The target was a Sel1 repeat family protein from Vibrio.

Target sequence: MDNINYLSGFYSKKKFLEKLEIISKTNENYAFLIEASIYYHGEGFVRNLDKAIEIVESSPFYNENDPDQMSILGLSYYFKFTEAKDAPLDWYLKAKNYLKKSYQLDENYVTRELAFSLIKSSNLQDLELAGDIFRRFSEIGDEDDVYNYDVYLKGMKQLQEN

Starting nanobody binder, numbered sequentially along the chain: QVQLQESGGGSVQAGGSLTLSCAASGYTSSLSLMGWFRQAPGKENEGVAAIFTKVDLTTYADSVKGRFTISRDNAKDTVYLRMNSLKPEDTAIYYCASVNFGPSYSRPQQYWGQGTQVTVSS

Backbone model:
């Protein structure tokens, strides 16, 4: 059950993606975002973050005020940055900025990845926002979320003392 | 967290019709798929039909095209599977499933109903 790919359960992935691509070109709401999410998650094949980014950024329905679009872009750049050995700083900056925008548009789009992006900043407002996000996850999440907030608090205390 | 409640299963003669319902409670997102899988005895799960929350896109298994229709009522967070011209090979446990493709998860989040039996006799 856990390894079931819903897309491959209905018919071939290629056939389904071809249908989504056609619909995306005919001005259907959210079709291109579903396609991008499939590539982001790697449903039935290796994850393709570059394709997910391309689908959103090149869409005639690109909208910087859509938190779904900002979240897909931000998380895609985040994982490109963290998974590459010598990732350009530009990928980190794009990830942080897209994820901040997604959160500003709708606080339900808050992510742990945003907090991790913010904590690397030299900007005090970013560090404070990261703390707010770590605290929120520590209150509703698991042991890792509690640990992350504890580490943040210890790091901020040490920064204040030095 | 999504809870799925199925209804409408039962027994019918070949050529008959049934309508399955799946009511969702809890969160549904704009990047969600709801649909039906089925499992006959000794067989693997087979995707039957699916519909997206915000995109007017349906998919059907080849074996059910033209006979089954999936529809949604977003106001009730409910998905329907109308099954016409039923055949004995449609006999299976039918499971409602919901998949959230939102990017905030490391992989799509899946939710499953308890299953409802459909039996088609000749």
């Amino acid at each position: 059950m856990d390894n079931i790919n819903y897309l491959s359960g209905f018919y071939s992935k290629k056939k389904f993606l071809e249908k989504l691509e056609i619909i995306s070109k005919t001005n259907e709401n959210y079709a291109f975002l579903i396609e991008a999410s499939i590539y982001y998650h790697g449903e039935g094949f290796v994850r393709n973050l570059d394709k997910a980014i391309e689908i959103v950024e090149s869409s005639p329905f690109y909208n910087e005020n859509d938190p779904d679009q900002m979240s897909i872009l931000g998380l895609s750049y985040y994982f490109k940055f963290t998974e590459a050995k010598d990732a350009p700083l530009d990928w980190y900056l794009k990830a942080k900025n897209y994820l901040k925008k997604s959160y500003q548009l709708d606080e339900n789009y808050v992510t742990r990845e945003l907090a991790f992006s913010l904590i690397k900043s030299s900007n005090l407002q970013d560090l404070e926002l990261a703390g707010d996000i770590f605290r929120r996850f520590s209150e509703i999440g698991d042991e890792d979320d509690v640990y992350n907030y504890d580490v943040y608090l210890k790091g901020m205390k040490q920064l204040q003392e030095n | 967290q999504v809870q799925l409640q199925e209804s409408g299963g039962g027994s019918v003669q070949a050529g008959g019709s049934l309508t399955l319902s799946c009511a969702a409670s809890g969160y549904t997102s704009s990047l969600s798929l709801m649909g039906w899988f089925r499992q006959a005895p000794g067989k693997e799960n087979e995707g039957v039909a699916a519909i997206f929350t915000k995109v007017d896109l349906t998919t059907y298994a080849d074996s059910v095209k033209g006979r089954f229709t999936i529809s949604r009522d977003n106001a009730k967070d409910t998905v329907y599977l109308r099954m016409n011209s039923l055949k004995p090979e449609d006999t299976a446990i039918y499971y409602c499933a919901s998949v959230n493709f939102g990017p905030s998860y490391s992989r799509p989040q899946q939710y499953w109903g308890q299953g409802t039996q459909v039996t088609v006799s000749s």

All structures and effects on binding described here came from computational prediction, and none was measured in a laboratory.

Phe52Tyr and Pro108Gly on the binder lowered predicted binding relative to the template (the best design so far, here the starting one). Phe52 in CDR2 had rested against target Phe16 and Ile34, and Pro108 in CDR3 against target His41 and Glu43. The mutant could not be placed reliably, but a hydroxyl among nonpolar side chains or a floppier loop may have been responsible.

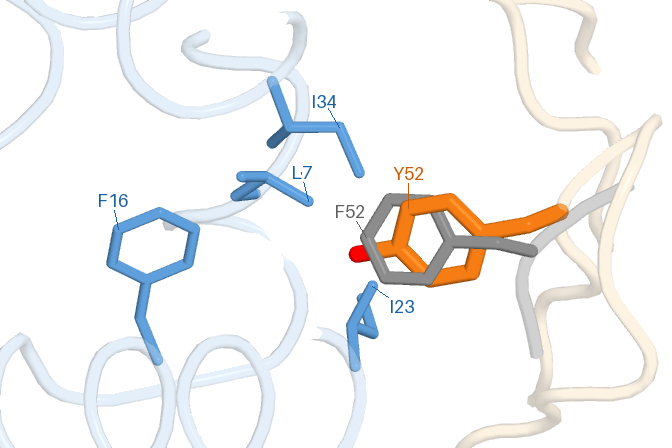
Phe52Tyr is shown near target Phe16, Ile23 and Ile34, with the old side chain gray, the new one orange and target residues blue. Throughout, dashed lines are the polar contacts of just the one model drawn; the text goes by what most predictions agree on, which may be fewer bonds.

The Ala50Val, Lys54Gln and Phe101Leu mutant looked like a step backward in the predictions. In CDR2, Ala50 had touched target Phe10 and Lys54 had lain against target Tyr30, while the Phe101 backbone in CDR3 had hydrogen-bonded to target His41. The new binding geometry was uncertain, leaving the cause unresolved.

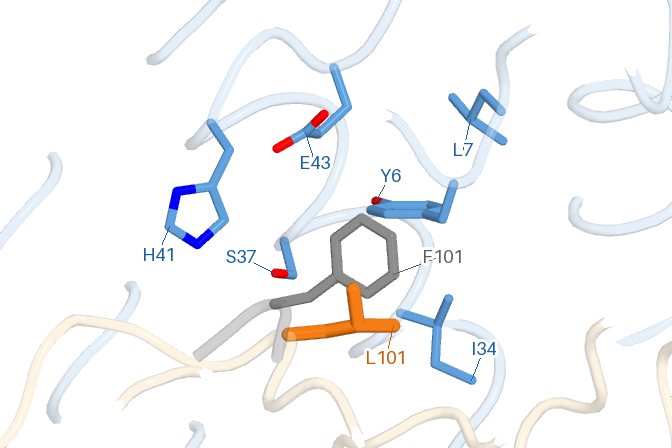
Phe101Leu is shown with target Tyr6, Ile34, Ser37 and His41.

Leu57Val, Thr58Asp and Ser104Met in the binder were expected to raise affinity, and this mutant became the template. In CDR2, Val57 kept leucine's contacts with target Lys19 and Ile23 but gave up Phe16 and Leu20. Asp58 added a backbone hydrogen bond to target Lys19, whose positive charge may also have suited an acidic neighbor. In CDR3, Met104 reached target Tyr109, whereas serine had only grazed the surface. No single change could be credited.

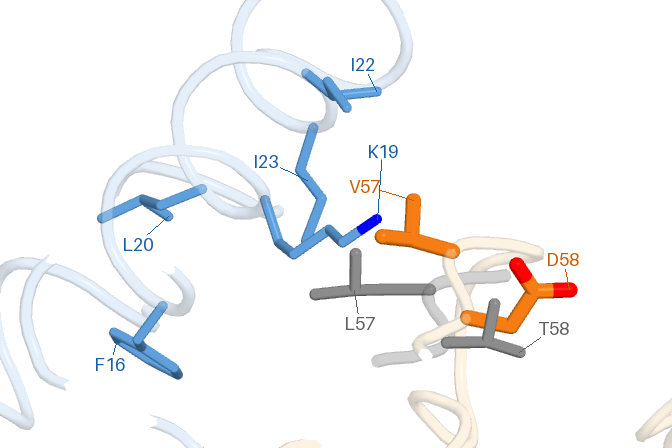
Leu57Val and Thr58Asp are shown with target Phe16, Lys19, Leu20 and Ile23.

With Val55Pro and Ser106Gln, binding was predicted to be far poorer. Binder Val55 had nestled against target Ile23, Asn27 and Tyr30, and the Ser106 backbone had hydrogen-bonded to target His41. No dependable model of the complex emerged, although proline may have distorted the CDR2 turn.

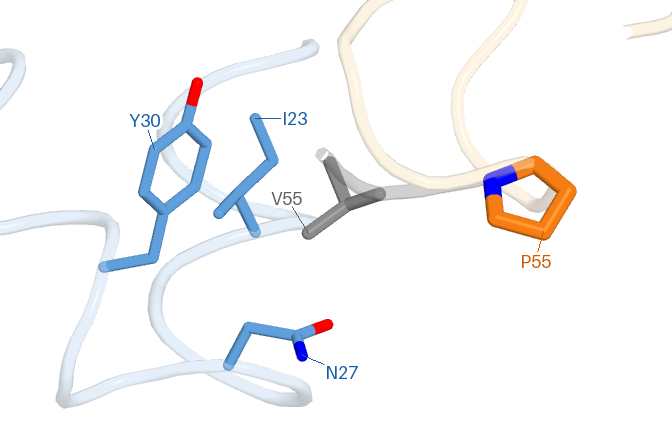
Val55Pro is shown overlaid on the earlier design's pose, with target Ile23, Asn27 and Tyr30.

After the binder underwent Ser32Arg, Phe101Trp and Pro108Ser, the complex was predicted to form less readily. Arg32 in CDR1, like serine, scarcely reached target Tyr30. Trp101 kept target Ile34 and His41 but traded Tyr6 for Ser37, and Ser108 largely lost proline's packing against target Tyr6, His41 and Glu43. Weaker anchoring of CDR3 around that tyrosine was one plausible cause.

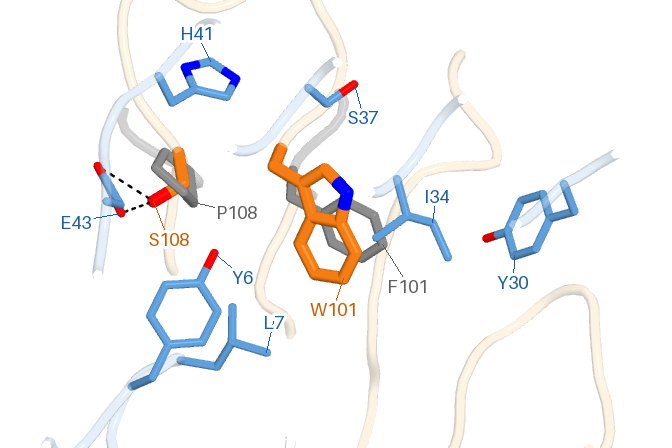
Phe101Trp and Pro108Ser are shown with target Tyr6, Ile34, Ser37, His41 and Glu43.

When Leu33Ile and Met104Gly were introduced, the modelled complex was tighter, and both were carried forward. Binder Ile33 in CDR1 stayed against target Tyr11 and exchanged Tyr6 for Leu7. Gly104 gave up target Tyr109, which binder Tyr27 now packed against. Methionine was therefore apparently dispensable, and glycine may have let the loop settle more easily.

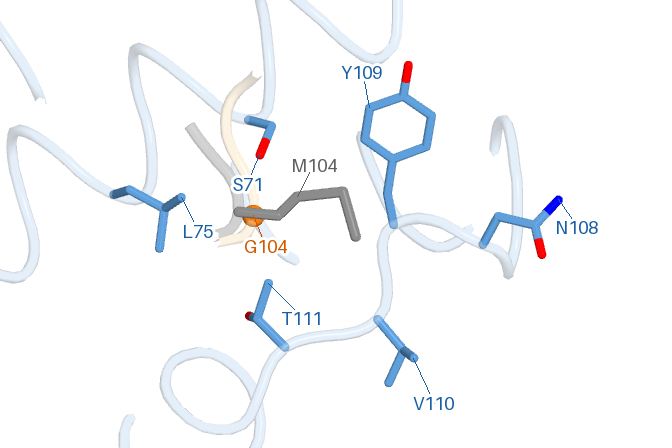
Met104Gly is shown with target Ser71, Leu75, Tyr109 and Thr111.

Ser30Tyr and Gly102Arg on the binder sent predicted binding sharply down from the template. In CDR1, the new tyrosine kept a backbone hydrogen bond to target Tyr30 but lost serine's bond to target Asp68. Arg102 bonded to the backbone of target Asn108, replacing glycine's backbone bond to His41. Binder Phe37, in the framework, also left target Leu7 and Ser8. Either change could have caused the drop.

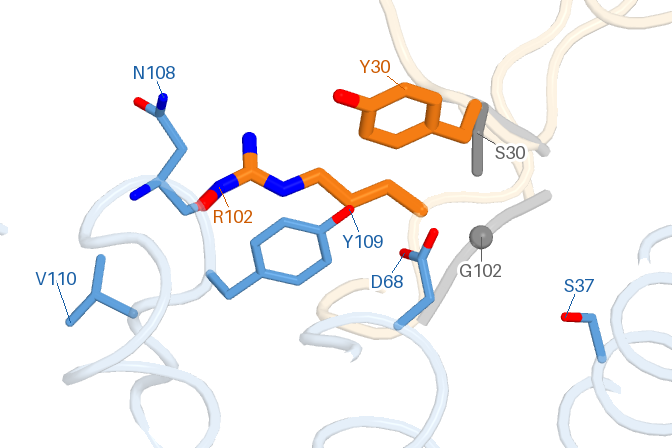
Ser30Tyr and Gly102Arg are shown with target Asp68, Asn108 and Tyr109.

The Phe101Leu and Tyr105Ser mutant looked about even in predicted binding and was not adopted. Leu101 retained the backbone bond to target His41 and packed against Tyr6 and Phe16 instead of Ile34, suggesting that another hydrophobic side chain could serve here. Binder position 105 only brushed the target with either residue.

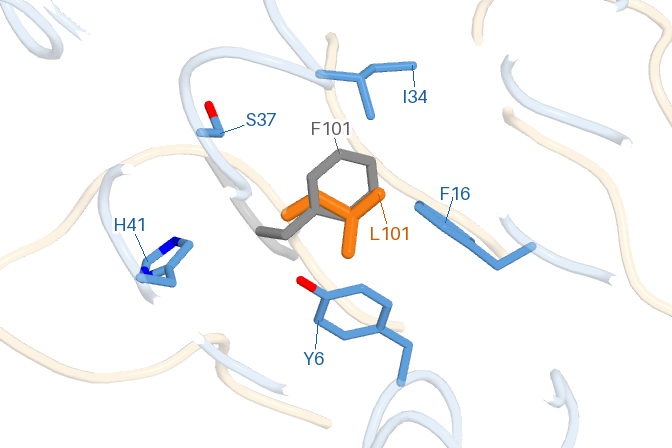
Phe101Leu is shown with target Tyr6, Phe16, Ile34 and His41.

Ser30Tyr and Asp58Pro in the binder were expected to lower affinity. Pro58 preserved the backbone bond to target Lys19, while position 30 again lost its bond to target Asp68. This repeated loss suggested that serine's short reach suited the carboxylate, although removing the charge of Asp58 may also have mattered.

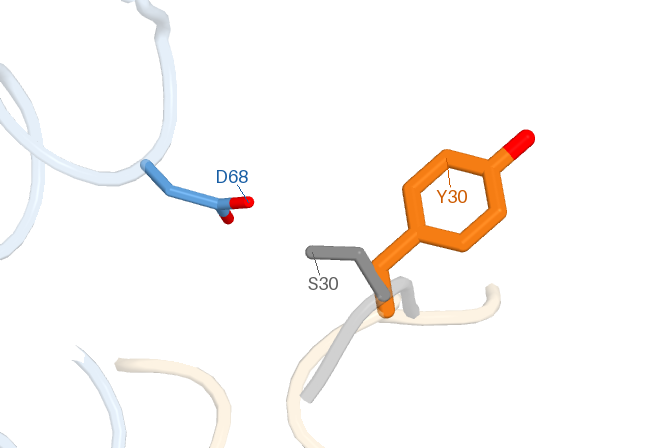
Ser30Tyr is shown with target Asp68.

With Phe52Leu and Phe101Leu, binding was likely to be much poorer according to the model. Leu52 held target Ile23 but no longer reached Phe16 or Ile34. Leu101 also left Ile34, and its backbone bond moved from target His41 to Ser37. Because Phe101Leu had been tolerated alongside Tyr105Ser, the likelier cause was loss of the ring at position 52, alone or combined with the smaller residue at 101.

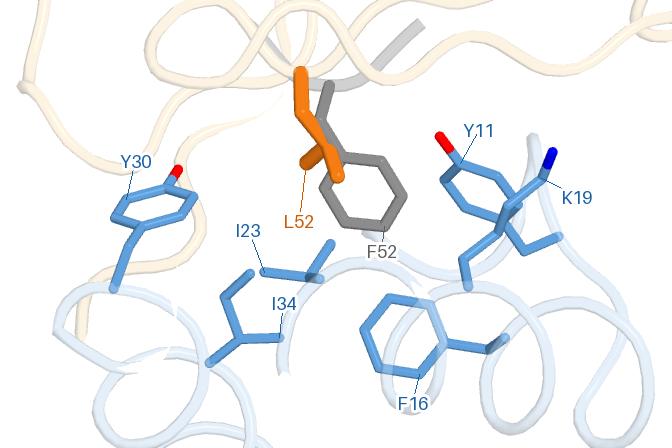
Phe52Leu is shown with target Phe16, Ile23 and Ile34.

Once the binder carried Tyr27Glu and Ser32Trp, the complex was predicted to form far less readily. Tyr27 in CDR1 had packed against target Asn108 and Tyr109 and hydrogen-bonded to the latter, whereas glutamate made no lasting contact. Trp32 gained packing on target Tyr30, Leu33 and Ile34, but binder Ser30 lost its hydrogen bonds and Leu31 left target Tyr30. The bulky ring may have displaced its neighbors.

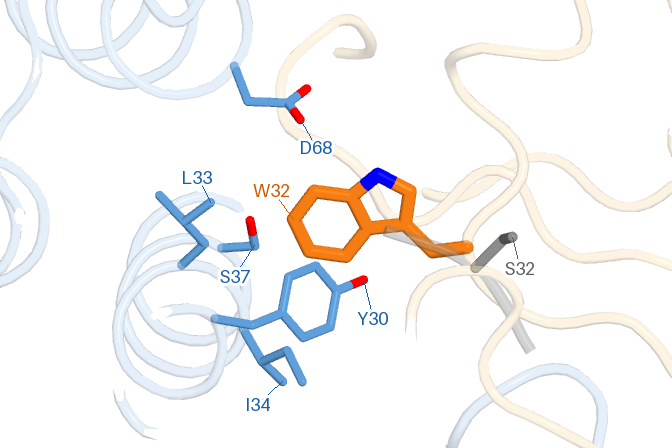
Ser32Trp is shown with target Tyr30, Leu33, Ile34 and Asp68.

When Gly102Arg and Tyr105Ser were introduced, the computed complex was tighter, and this mutant became the template. Arg102 bonded to the backbone of target Asn108 and lay against Tyr109, which binder Tyr27 released. Ser105 hydrogen-bonded to target Glu113, where tyrosine had made little contact. Binder Gly104 and Arg107 gained bonds to target Tyr40 and His41, respectively, while Phe101 lost its bond to His41. Neither change had improved predictions with its earlier partner, so the pair may have reseated CDR3 together.

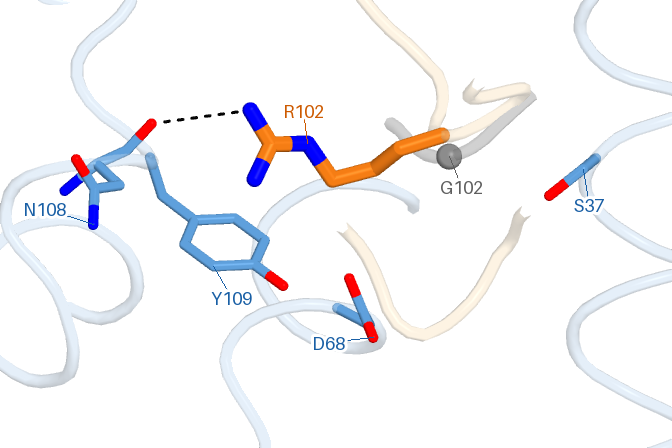
Gly102Arg is shown with target Ser37, Asp68, Asn108 and Tyr109.

Pro103His and Ser106Ala on the binder put predicted binding far below that of the template. Pro103 had fitted among target Ser37, Tyr40, His41 and Ile72, whereas histidine only skimmed the site. Position 106 remained marginal, so losing the compact, rigid proline was the more probable cause.

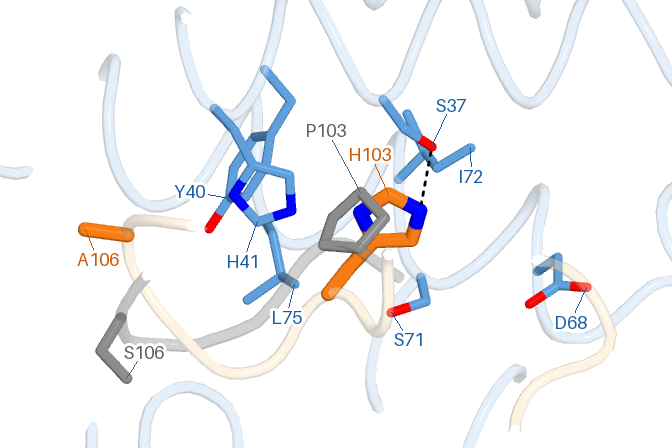
Pro103His and Ser106Ala are shown with target Ser37, Tyr40, His41 and Ile72.

The Thr59Trp and Phe101Met mutant looked like a large step backward in the model. Despite its size, Trp59 in CDR2 kept only target Tyr11 and Lys19, losing threonine's contacts with Phe10 and Lys15. Met101 traded target Tyr6 for Phe16 and gained backbone bonds to Ser37 and His41. Binder Ala50 and Leu31 also lost packing, consistent with tryptophan being too bulky, although its effect was not isolated.

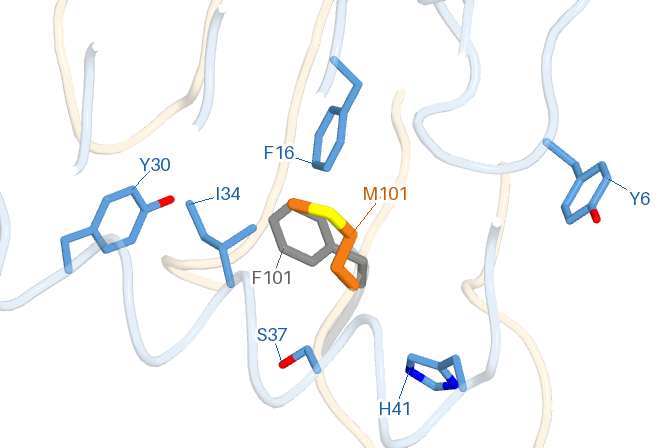
Phe101Met is shown with target Tyr6, Phe16, Ile34, Ser37 and His41.

Leu31Arg, Ile33Val and Arg107Leu in the binder were expected to lower affinity greatly. Leu31 had sat against target Tyr30, Leu33 and Ile34, and Ile33 against target Tyr6 and Tyr11. Arg107 had bonded to the target's His41 backbone and formed a salt bridge with Glu43. The mutant gave no trustworthy arrangement, but arginine would probably suit the nonpolar patch poorly, and leucine could not form the salt bridge.

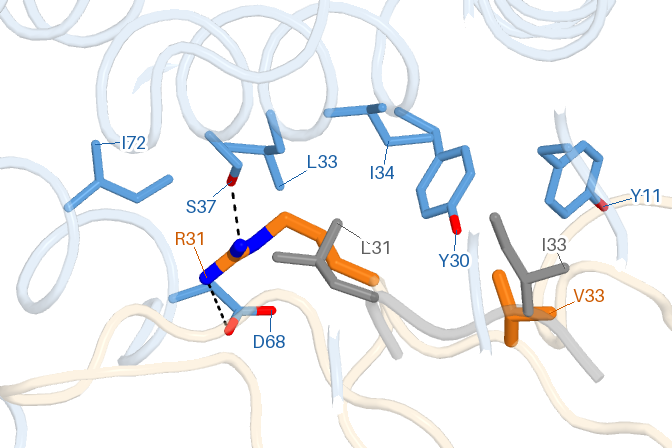
Leu31Arg and Ile33Val are shown with target Tyr11, Tyr30, Leu33 and Ile34.

With Tyr27His, Leu31Tyr and Arg107Gln, predicted binding was much poorer. His27 lost tyrosine's contact with target Asn108, and Tyr31 moved from the nonpolar patch toward target Ser37 and Asp68. Neutral Gln107 hardly engaged target His41 or Glu43. Binder Ser30, Gly104 and Ser105 lost hydrogen bonds too, suggesting that both CDR1 and CDR3 had been disturbed.

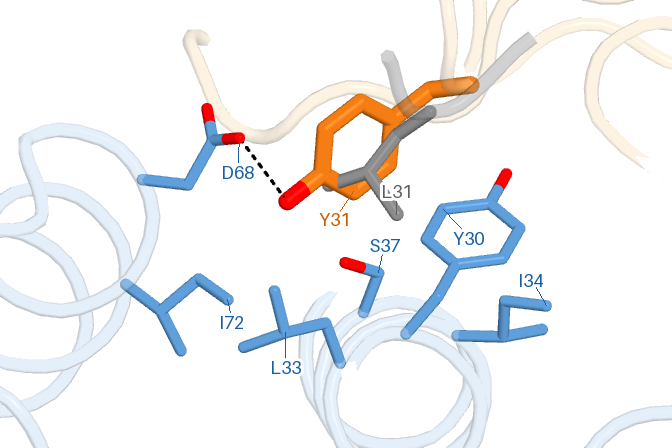
Leu31Tyr is shown with target Tyr30, Leu33, Ile34, Ser37 and Asp68.

The best design overall was the template established by Gly102Arg and Tyr105Ser, which also carried Leu33Ile, Leu57Val, Thr58Asp and Ser104Gly relative to the start. It had a confidently modelled interface and was predicted to bind far better than the starting nanobody.

Final sequence: QVQLQESGGGSVQAGGSLTLSCAASGYTSSLSIMGWFRQAPGKENEGVAAIFTKVDVDTYADSVKGRFTISRDNAKDTVYLRMNSLKPEDTAIYYCASVNFRPGSSRPQQYWGQGTQVTVSS

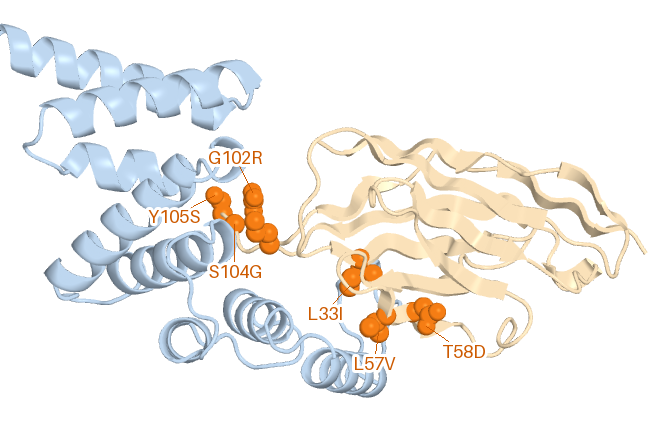
The whole final complex is shown with the target pale blue, the binder pale orange and side chains that differ from the start as orange spheres.

The predictions favored a hydrophobic center, with binder Leu31 and Phe52 covering the target surface around Phe16, Ile23, Tyr30 and Ile34, and a nonpolar residue at 101 beside them. Modestly sized binder residues at 33, 55, 57 and 59 completed this packing, and Pro103 and Pro108 seated CDR3 around target His41. At the edges, the models favored polar partners for the target's acids: Ser30 for Asp68, Ser105 for Glu113 and Arg107 for Glu43. Arg102, paired with Ser105 and near a flexible Gly104, reached target Asn108 and Tyr109.

Because changes were always combined, individual preferences remained inferences. The predictions argued against bulky residues at binder positions 30, 31, 32 and 59, proline at 55, replacing Tyr27, Phe52 or either CDR3 proline, and removing the positive charge at 107.